Interviewer: The target is a DUF6950 family protein from Endozoicomonas.

Target sequence: MRNHNWHVDLAHFIEERRHRPFVWGEHDCCLFCADAAVLTCGTDPAEPYRGRYDDEPGAWQALKDYGDGTIAGAWSKCFDEIEVRQIQRGDVCLFEANPAAELPQARHACALSFGSRLWVVTPGDGGLRTLPLSSAVKAWRVE

Starting minibinder sequence: MKLKERLKEIVNKKVEELLKDIEIIDKDVVFIDADDGVDINIVVQGKKEEDVLRTANILLDYFKKNYEGEVEVKLFDGILAFIYLVKKKN

Computed backbone of the complex, before any changes:
């Protein structure tokens, strides 16, 4: 169930994070989306993984050590999967960030739905990027 | 002056003017730089459902007349969550 003021809170959250640089284990694609879920409904899909990694190989190892090895599993443990066409403001999805990756779990990243677009933290110091909603390949109702 | 800062000055003033005769419980306006423009996020809690609907129509008319862009409008429980993406010029 979402907090009373979640629409305003989510807008401020995105604005506050707009230029924040990518940092594994602090502000990455999955933690950005998990922080949004905590903000809007108080549920943290990233809780088992926080403080457990500080680089990309560590992120994948944490998924194995503390979960089922997948990002999707972490989200499904907390929220119901929905069809991608059902995505609404504040929901989270996966998109193909790195389709060439040898490991299947490394091919996808998290994105947050807002303003009829997906918002994502990408490596570097450029802040948030946006993608079309059509980029989503798997989605969850965050409530 | 960057697009976001210019829009903040113009739009905040205009929204106050446009909504001055509507009974609004609460209003917040958030401006977010996007890759292709500026998202202008307006959340309004109205006293009556008709005030929320009237606010939505007024804002839609204003933004569609004055800015090239895209809109998302959600209405629920006496709240308007209005987003207009003002596209920046190439």
């Amino acid at each position: 169930m979402r907090n009373h003021n979640w629409h305003v809170d989510l807008a401020h959250f995105i604005e506050e994070r707009r230029h924040r640089p990518f940092v594994w284990g602090e502000h990455d694609c999955c933690l950005f989306c998990a922080d949004a879920a905590v903000l809007t409904c108080g549920t943290d899909p990233a809780e088992p993984y926080r403080g457990r990694y500080d680089d990309e190989p560590g992120a994948w190892q944490a998924l194995k050590d503390y979960g089922d090895g997948t990002i999707a599993g972490a989200w499904s443990k907390c929220f119901d999967e929905i069809e991608v066409r059902q995505i609404q403001r504040g929901d989270v999805c996966l998109f193909e960030a790195n389709p060439a990756a040898e490991l299947p779990q490394a091919r996808h990243a998290c994105a947050l739905s807002f303003g009829s677009r997906l918002w994502v933290v990408t490596p570097g110091d450029g802040g948030l990027r946006t993608l079309p909603l059509s980029s989503a390949v798997k989605a969850w109702r965050v409530e | 002056m960057k697009l976001k800062e210019r829009l903040k000055e113009i739009v905040n003033k205009k929204v106050e003017e446009l909504l001055k005769d509507i009974e609004i419980i609460d209003k917040d306006v958030v401006f977010i730089d996007a890759d292709d423009g500026v998202d202008i996020n307006i959340v309004v809690q109205g006293k009556k459902e008709e005030d929320v609907l009237r606010t939505a129509n007024i804002l839609l008319d204003y933004f569609k007349k004055n800015y090239e862009g895209e809109v998302e409008v959600k209405l629920f429980d006496g709240i308007l969550a209005f987003i207009y993406l003002v596209k920046k010029k190439n």

Designer: All structures and binding effects discussed here are predicted by computation, not measured in a laboratory.

Interviewer: What does D28W/D33R do to the binder?

Designer: It is expected to reduce affinity sharply, with no reliable bound structure. In the starting design, D28 on the binder's first strand rests against target V8 and hydrogen-bonds to H12, while D33 bonds through its backbone to target R18. Tryptophan may be too bulky, and arginine brings positive charge near R18. Either could be responsible, and the starting design remains the running best.

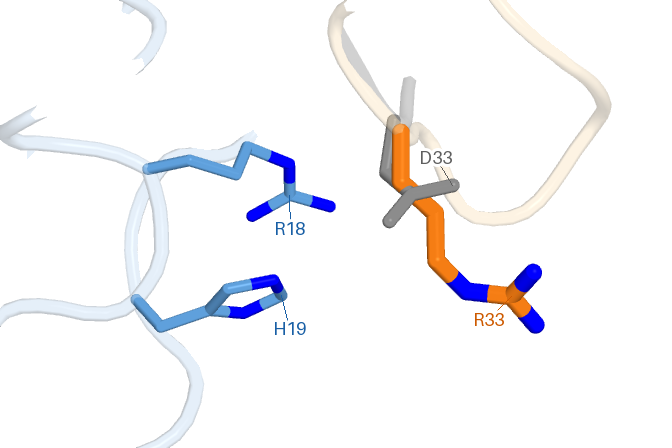
D33R overlaid on the earlier pose near target R18 and H19, with the old side chain gray, the new one orange and target residues blue. Dashes in these pictures mark polar contacts in a single prediction; the text counts only contacts that most of the models share.

Interviewer: How about E49K/F76D/A81N?

Designer: This mutant is expected to be a weaker binder and is dropped. Position 49, on a helix, has no lasting target contact either way. N81 still meets target H7 and hydrogen-bonds to R89, as the backbone of A81 did. D76 also stays against H7, but an aspartate is probably a poorer partner for that ring than phenylalanine.

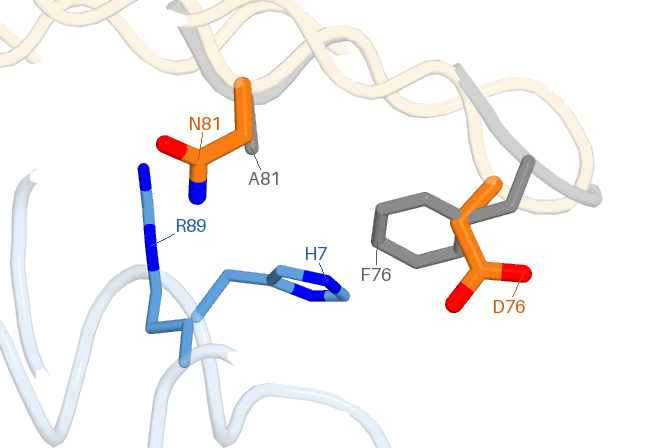
A81N and F76D with target H7 and R89.

Interviewer: And V30Q/A34L/E72D?

Designer: Expect a much weaker binder, with no dependable pose, so nothing carries forward. Binder V30 sits against A11, H12 and E15 on a target helix, where a long polar glutamine may fit badly. A34 only grazes target R18, R117 and W119, and leucine needs more room. E72 forms a salt bridge with target R89, which aspartate might not reach. These effects cannot be separated.

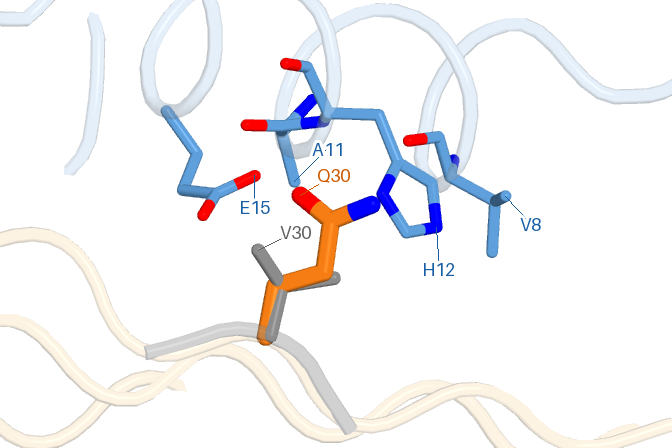
V30Q overlaid on the earlier pose beside target V8, A11, H12 and E15.

Interviewer: What happens with D35S/L85Y?

Designer: A large drop in affinity is expected, and the binder's placement becomes uncertain. Its loop residue D35 pairs with target R18 and R129 and hydrogen-bonds to the backbone of T130. Serine cannot supply that negative charge, a plausible cause, though tyrosine also enlarges the side chain lying against target R117. We keep neither.

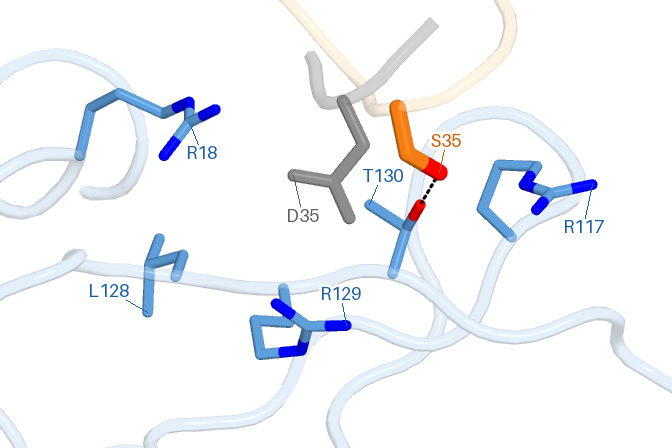
D35S among target R18, R117, L128, R129 and T130.

Interviewer: What about I32S/L85W?

Designer: This is also expected to be a far weaker binder, without a trustworthy pose, and is discarded. Binder I32 covers a largely hydrophobic patch formed by target A11, I14, E15 and W119. A small polar serine would leave much of it uncovered. Tryptophan at 85 could also crowd target R117.

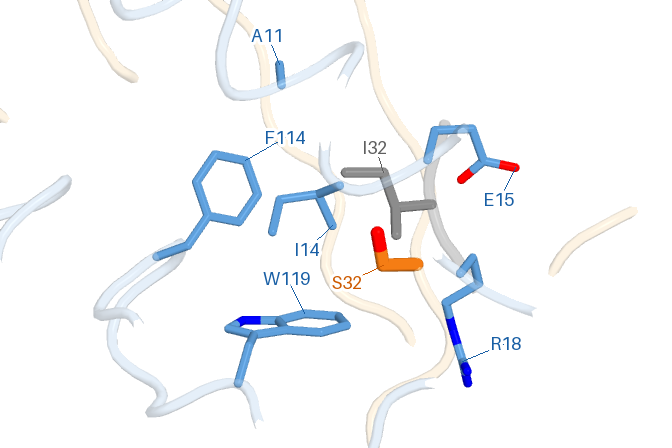
I32S with target A11, I14, E15, R18, F114 and W119.

Interviewer: How does V30T/K74N fare?

Designer: It is expected to enhance affinity and becomes the running best. Threonine, shaped much like valine, keeps target A11 and E15 but lets go of H12, which binder D28 now leans against. On the third strand, K74 only brushed target R89, and N74 brushes both R89 and H7. Removing positive charge near an arginine might help, but these small shifts do not clearly explain the gain.

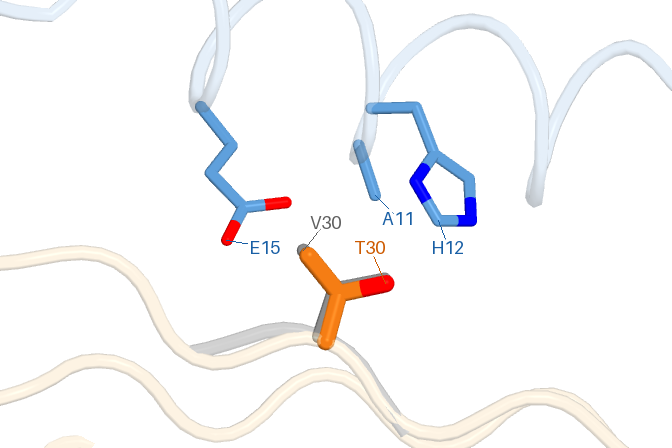
V30T beside target A11, H12 and E15.

Interviewer: What comes of D35Y/N41I/V43Y?

Designer: Affinity is expected to fall steeply, and no convincing complex emerges. Tyrosine at 35 removes the charge that pairs with target R18 and R129. On the binder's second strand, N41 lies against target A11 and F114, and V43 against H7 and V8, so reshaping them may disturb the fit too. The running best stands.

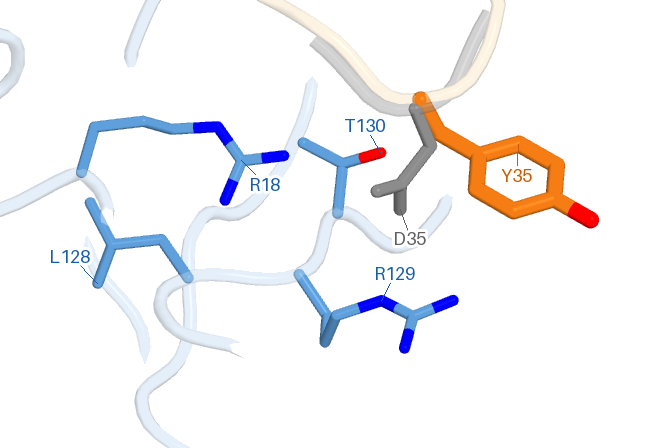
D35Y overlaid on the earlier pose near target R18, L128, R129 and T130.

Interviewer: And I32M/Q45S/I83V?

Designer: It is expected to be a much weaker binder, and we leave it behind. Compared with isoleucine, M32 keeps target I14, E15 and F114 but loses A11 and W119. V83 keeps target F114 and G115 but loses R89, and S45 gives up a faint touch with H4. Elsewhere, binder A34 reaches W119 and E70 replaces D39 in pairing with R117. Poorer filling of the hydrophobic patch is one possible explanation.

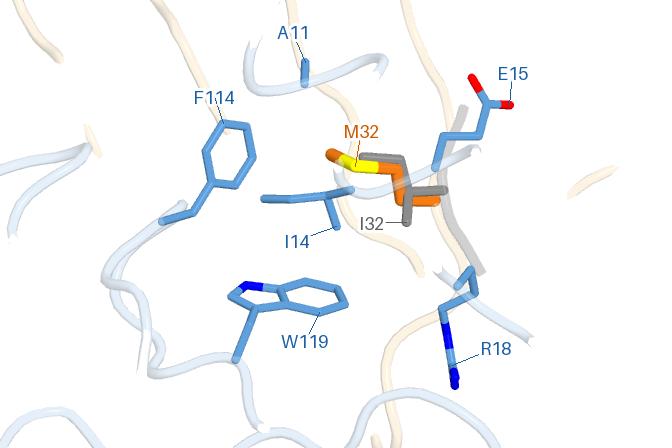
I32M with target A11, I14, E15, R18, F114 and W119.

Interviewer: What does T30V/A34D/I79N give?

Designer: Affinity is expected to stay about the same, so the running best is retained. The binder shifts, with V30 touching target A11 and H12 instead of A11 and E15. D34 settles against target R117 and W119, while N79 loses light contact with H4 and H7. Binder D33 gains a salt bridge to R18, D35 trades R129 for R117, and D39 loses R117. The gains and losses seem to cancel.

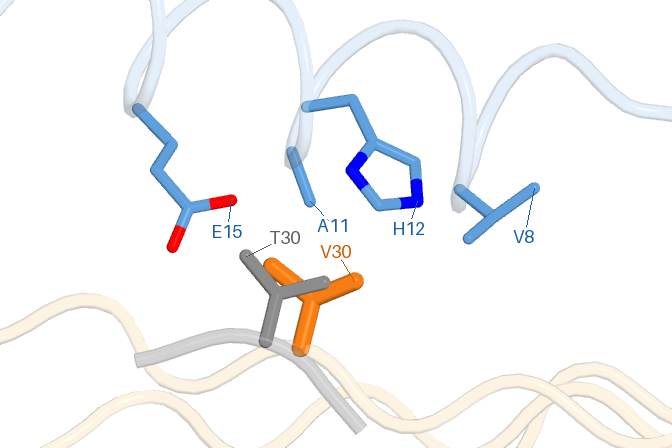
T30V beside target V8, A11, H12 and E15.

Interviewer: How about F31L/D36N?

Designer: That pair is expected to reduce affinity and is not adopted. Position 31 merely skims target E15 with either side chain. The binder's loop residue D36, however, forms a salt bridge with target R117, and neutral N36 has no stable contact. The lost charge is the likelier cause, although binder I32 also slips off target A11.

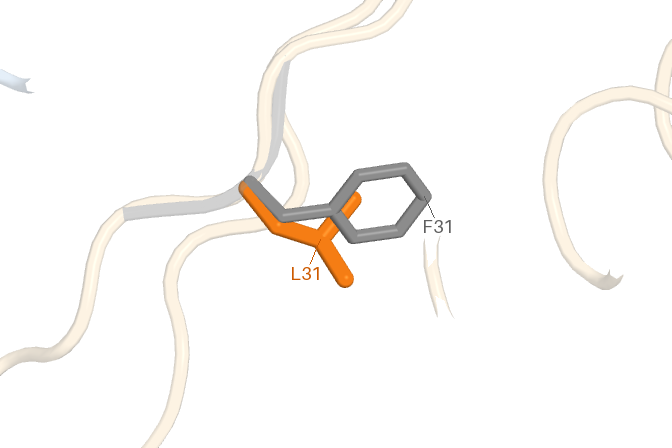
A close view of F31L, with no target residue near enough to draw.

Interviewer: And F31M/L85F?

Designer: This is expected to bind about as well as the running best, which stays. M31 remains marginal to target E15, and F85 lies against target R117 as leucine did, while binder D39 loses its salt bridge there. An aromatic ring can evidently fit at 85, so bulk alone may not explain the earlier tyrosine and tryptophan mutants.

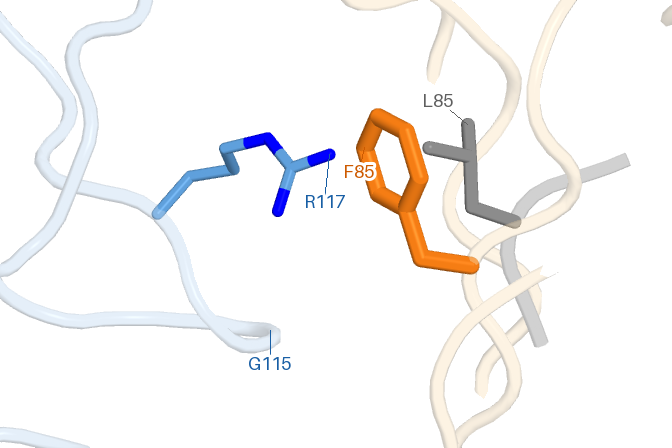
L85F with target G115 and R117.

Interviewer: What is the effect of D39P/E72A?

Designer: A far weaker binder is expected, with no credible pose, so both are rejected. Proline removes the salt bridge from binder D39 to target R117 and may distort the second strand. Alanine removes E72's salt bridge to target R89 and its side chain's ability to hydrogen-bond with the G115 and S116 loop.

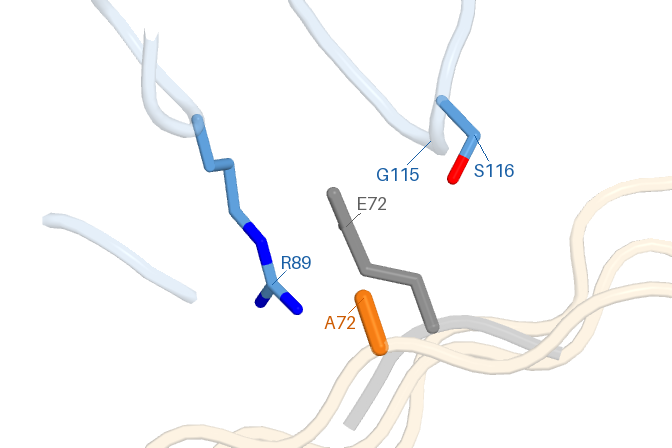
E72A near target R89, G115 and S116.

Interviewer: What about F31W/D35L/L85I?

Designer: These changes are expected to reduce affinity greatly, leaving the pose unresolved, and none is kept. Binder positions 31 and 85, near target E15 and R117, have tolerated other hydrophobic residues. That points toward D35L, which puts a nonpolar group where an acid paired with target R18 and R129, though it is not tested alone.

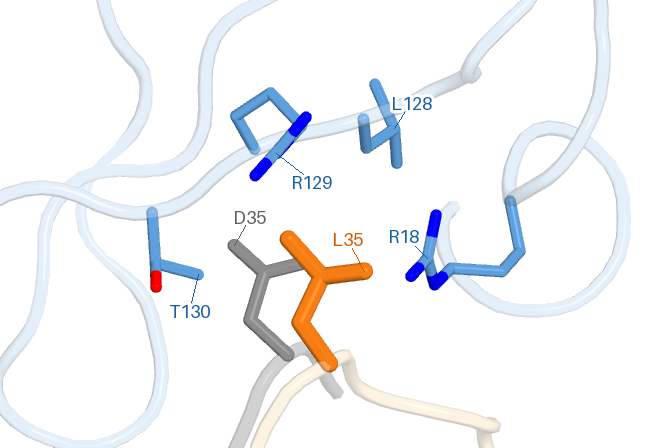
D35L overlaid on the earlier pose near target R18, L128, R129 and T130.

Interviewer: And T30I/D33R/D36S?

Designer: The mutant is expected to be a much weaker binder, with no reliable docking, and is set aside. Isoleucine needs more space against target A11 and E15. Meanwhile, R33 adds positive charge near target R18, and S36 removes the acid paired with R117. Together they plausibly make this part of the binder a poor match for the arginines.

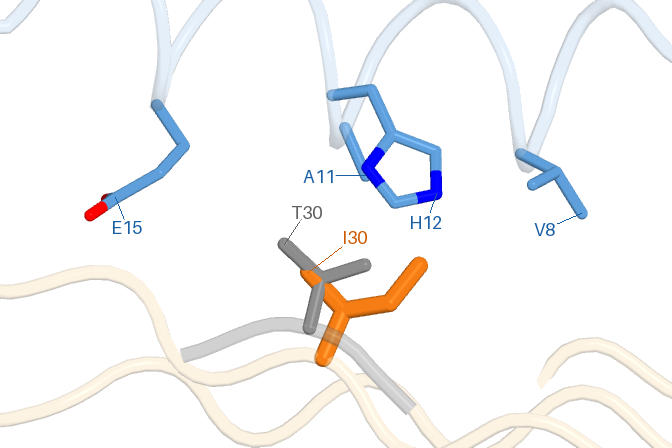
T30I beside target V8, A11, H12 and E15.

Interviewer: How does D26K/T30V/I83T do?

Designer: It is expected to be a stronger binder and takes over as the running best. K26 lightly touches target N5, where aspartate had no steady partner. V30 adds target H12 to A11 and E15. On the fourth strand, T83 gives up packing against target F114 and R89 but keeps G115 and hydrogen-bonds to R89. Binder N41 also bonds to R89 and E70 to S116, while D39 moves from R117 to W119. The new hydrogen bonds may help, but no single change can take the credit.

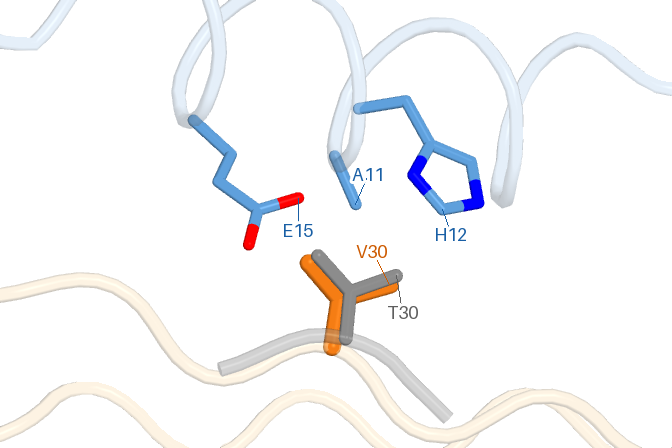
T30V beside target A11, H12 and E15.

Interviewer: What happens with E72D/N74K?

Designer: Affinity is expected to be enhanced, making this the new running best. D72 rests on target G115, as E72 did in the preceding design. K74 just reaches target Q88, giving up asparagine's hydrogen bond to H7 and contact with R89. Binder D28 regains its packing against H12, but T83 loses its bond to R89. The contacts do not account for the improvement, though they show that aspartate can fit at 72 in this setting.

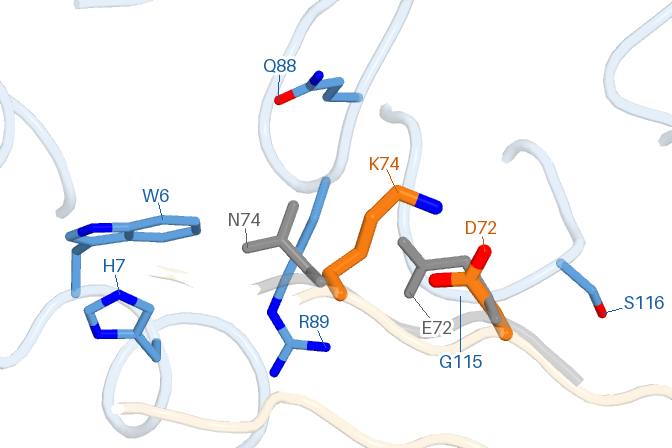
E72D and N74K with target W6, H7, Q88, R89, G115 and S116.

Interviewer: Which design is best overall?

Designer: That last mutant, which is expected to be a much stronger binder than the start and has a confidently predicted interface. Positions 30 and 74 are back to their original residues, so the net change is D26K/E72D/I83T.

Final sequence: MKLKERLKEIVNKKVEELLKDIEIIKKDVVFIDADDGVDINIVVQGKKEEDVLRTANILLDYFKKNYEGEVDVKLFDGILAFTYLVKKKN

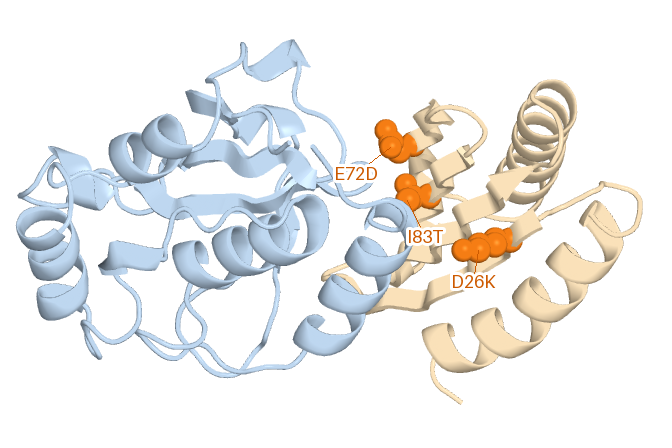
The final complex, with the target pale blue, the binder pale orange and side chains that differ from the start as orange spheres.

Interviewer: What does this target want from a binder?

Designer: The predictions favor a sheet of compact side chains against the target's helix, with acids placed toward its arginines. Binder I32 covers target I14, F114 and W119, with valine or threonine at 30 beside A11 and E15. D28 hydrogen-bonds to target H12, N41 bonds to R89, and V43 and F76 lie against H7. In the loop, the predictions favor keeping D35 for target R129 and T130, and D36 for R117.

There is more freedom at binder positions 31 and 74, while 72 takes either acid, 83 accepts threonine, and 85 takes leucine or phenylalanine. The predictions disfavor mutants that neutralize the loop's acids, put arginine at 33, replace I32 with serine or methionine, or place larger residues at 28 and 30. Because every mutant combines changes, each of these preferences is an inference.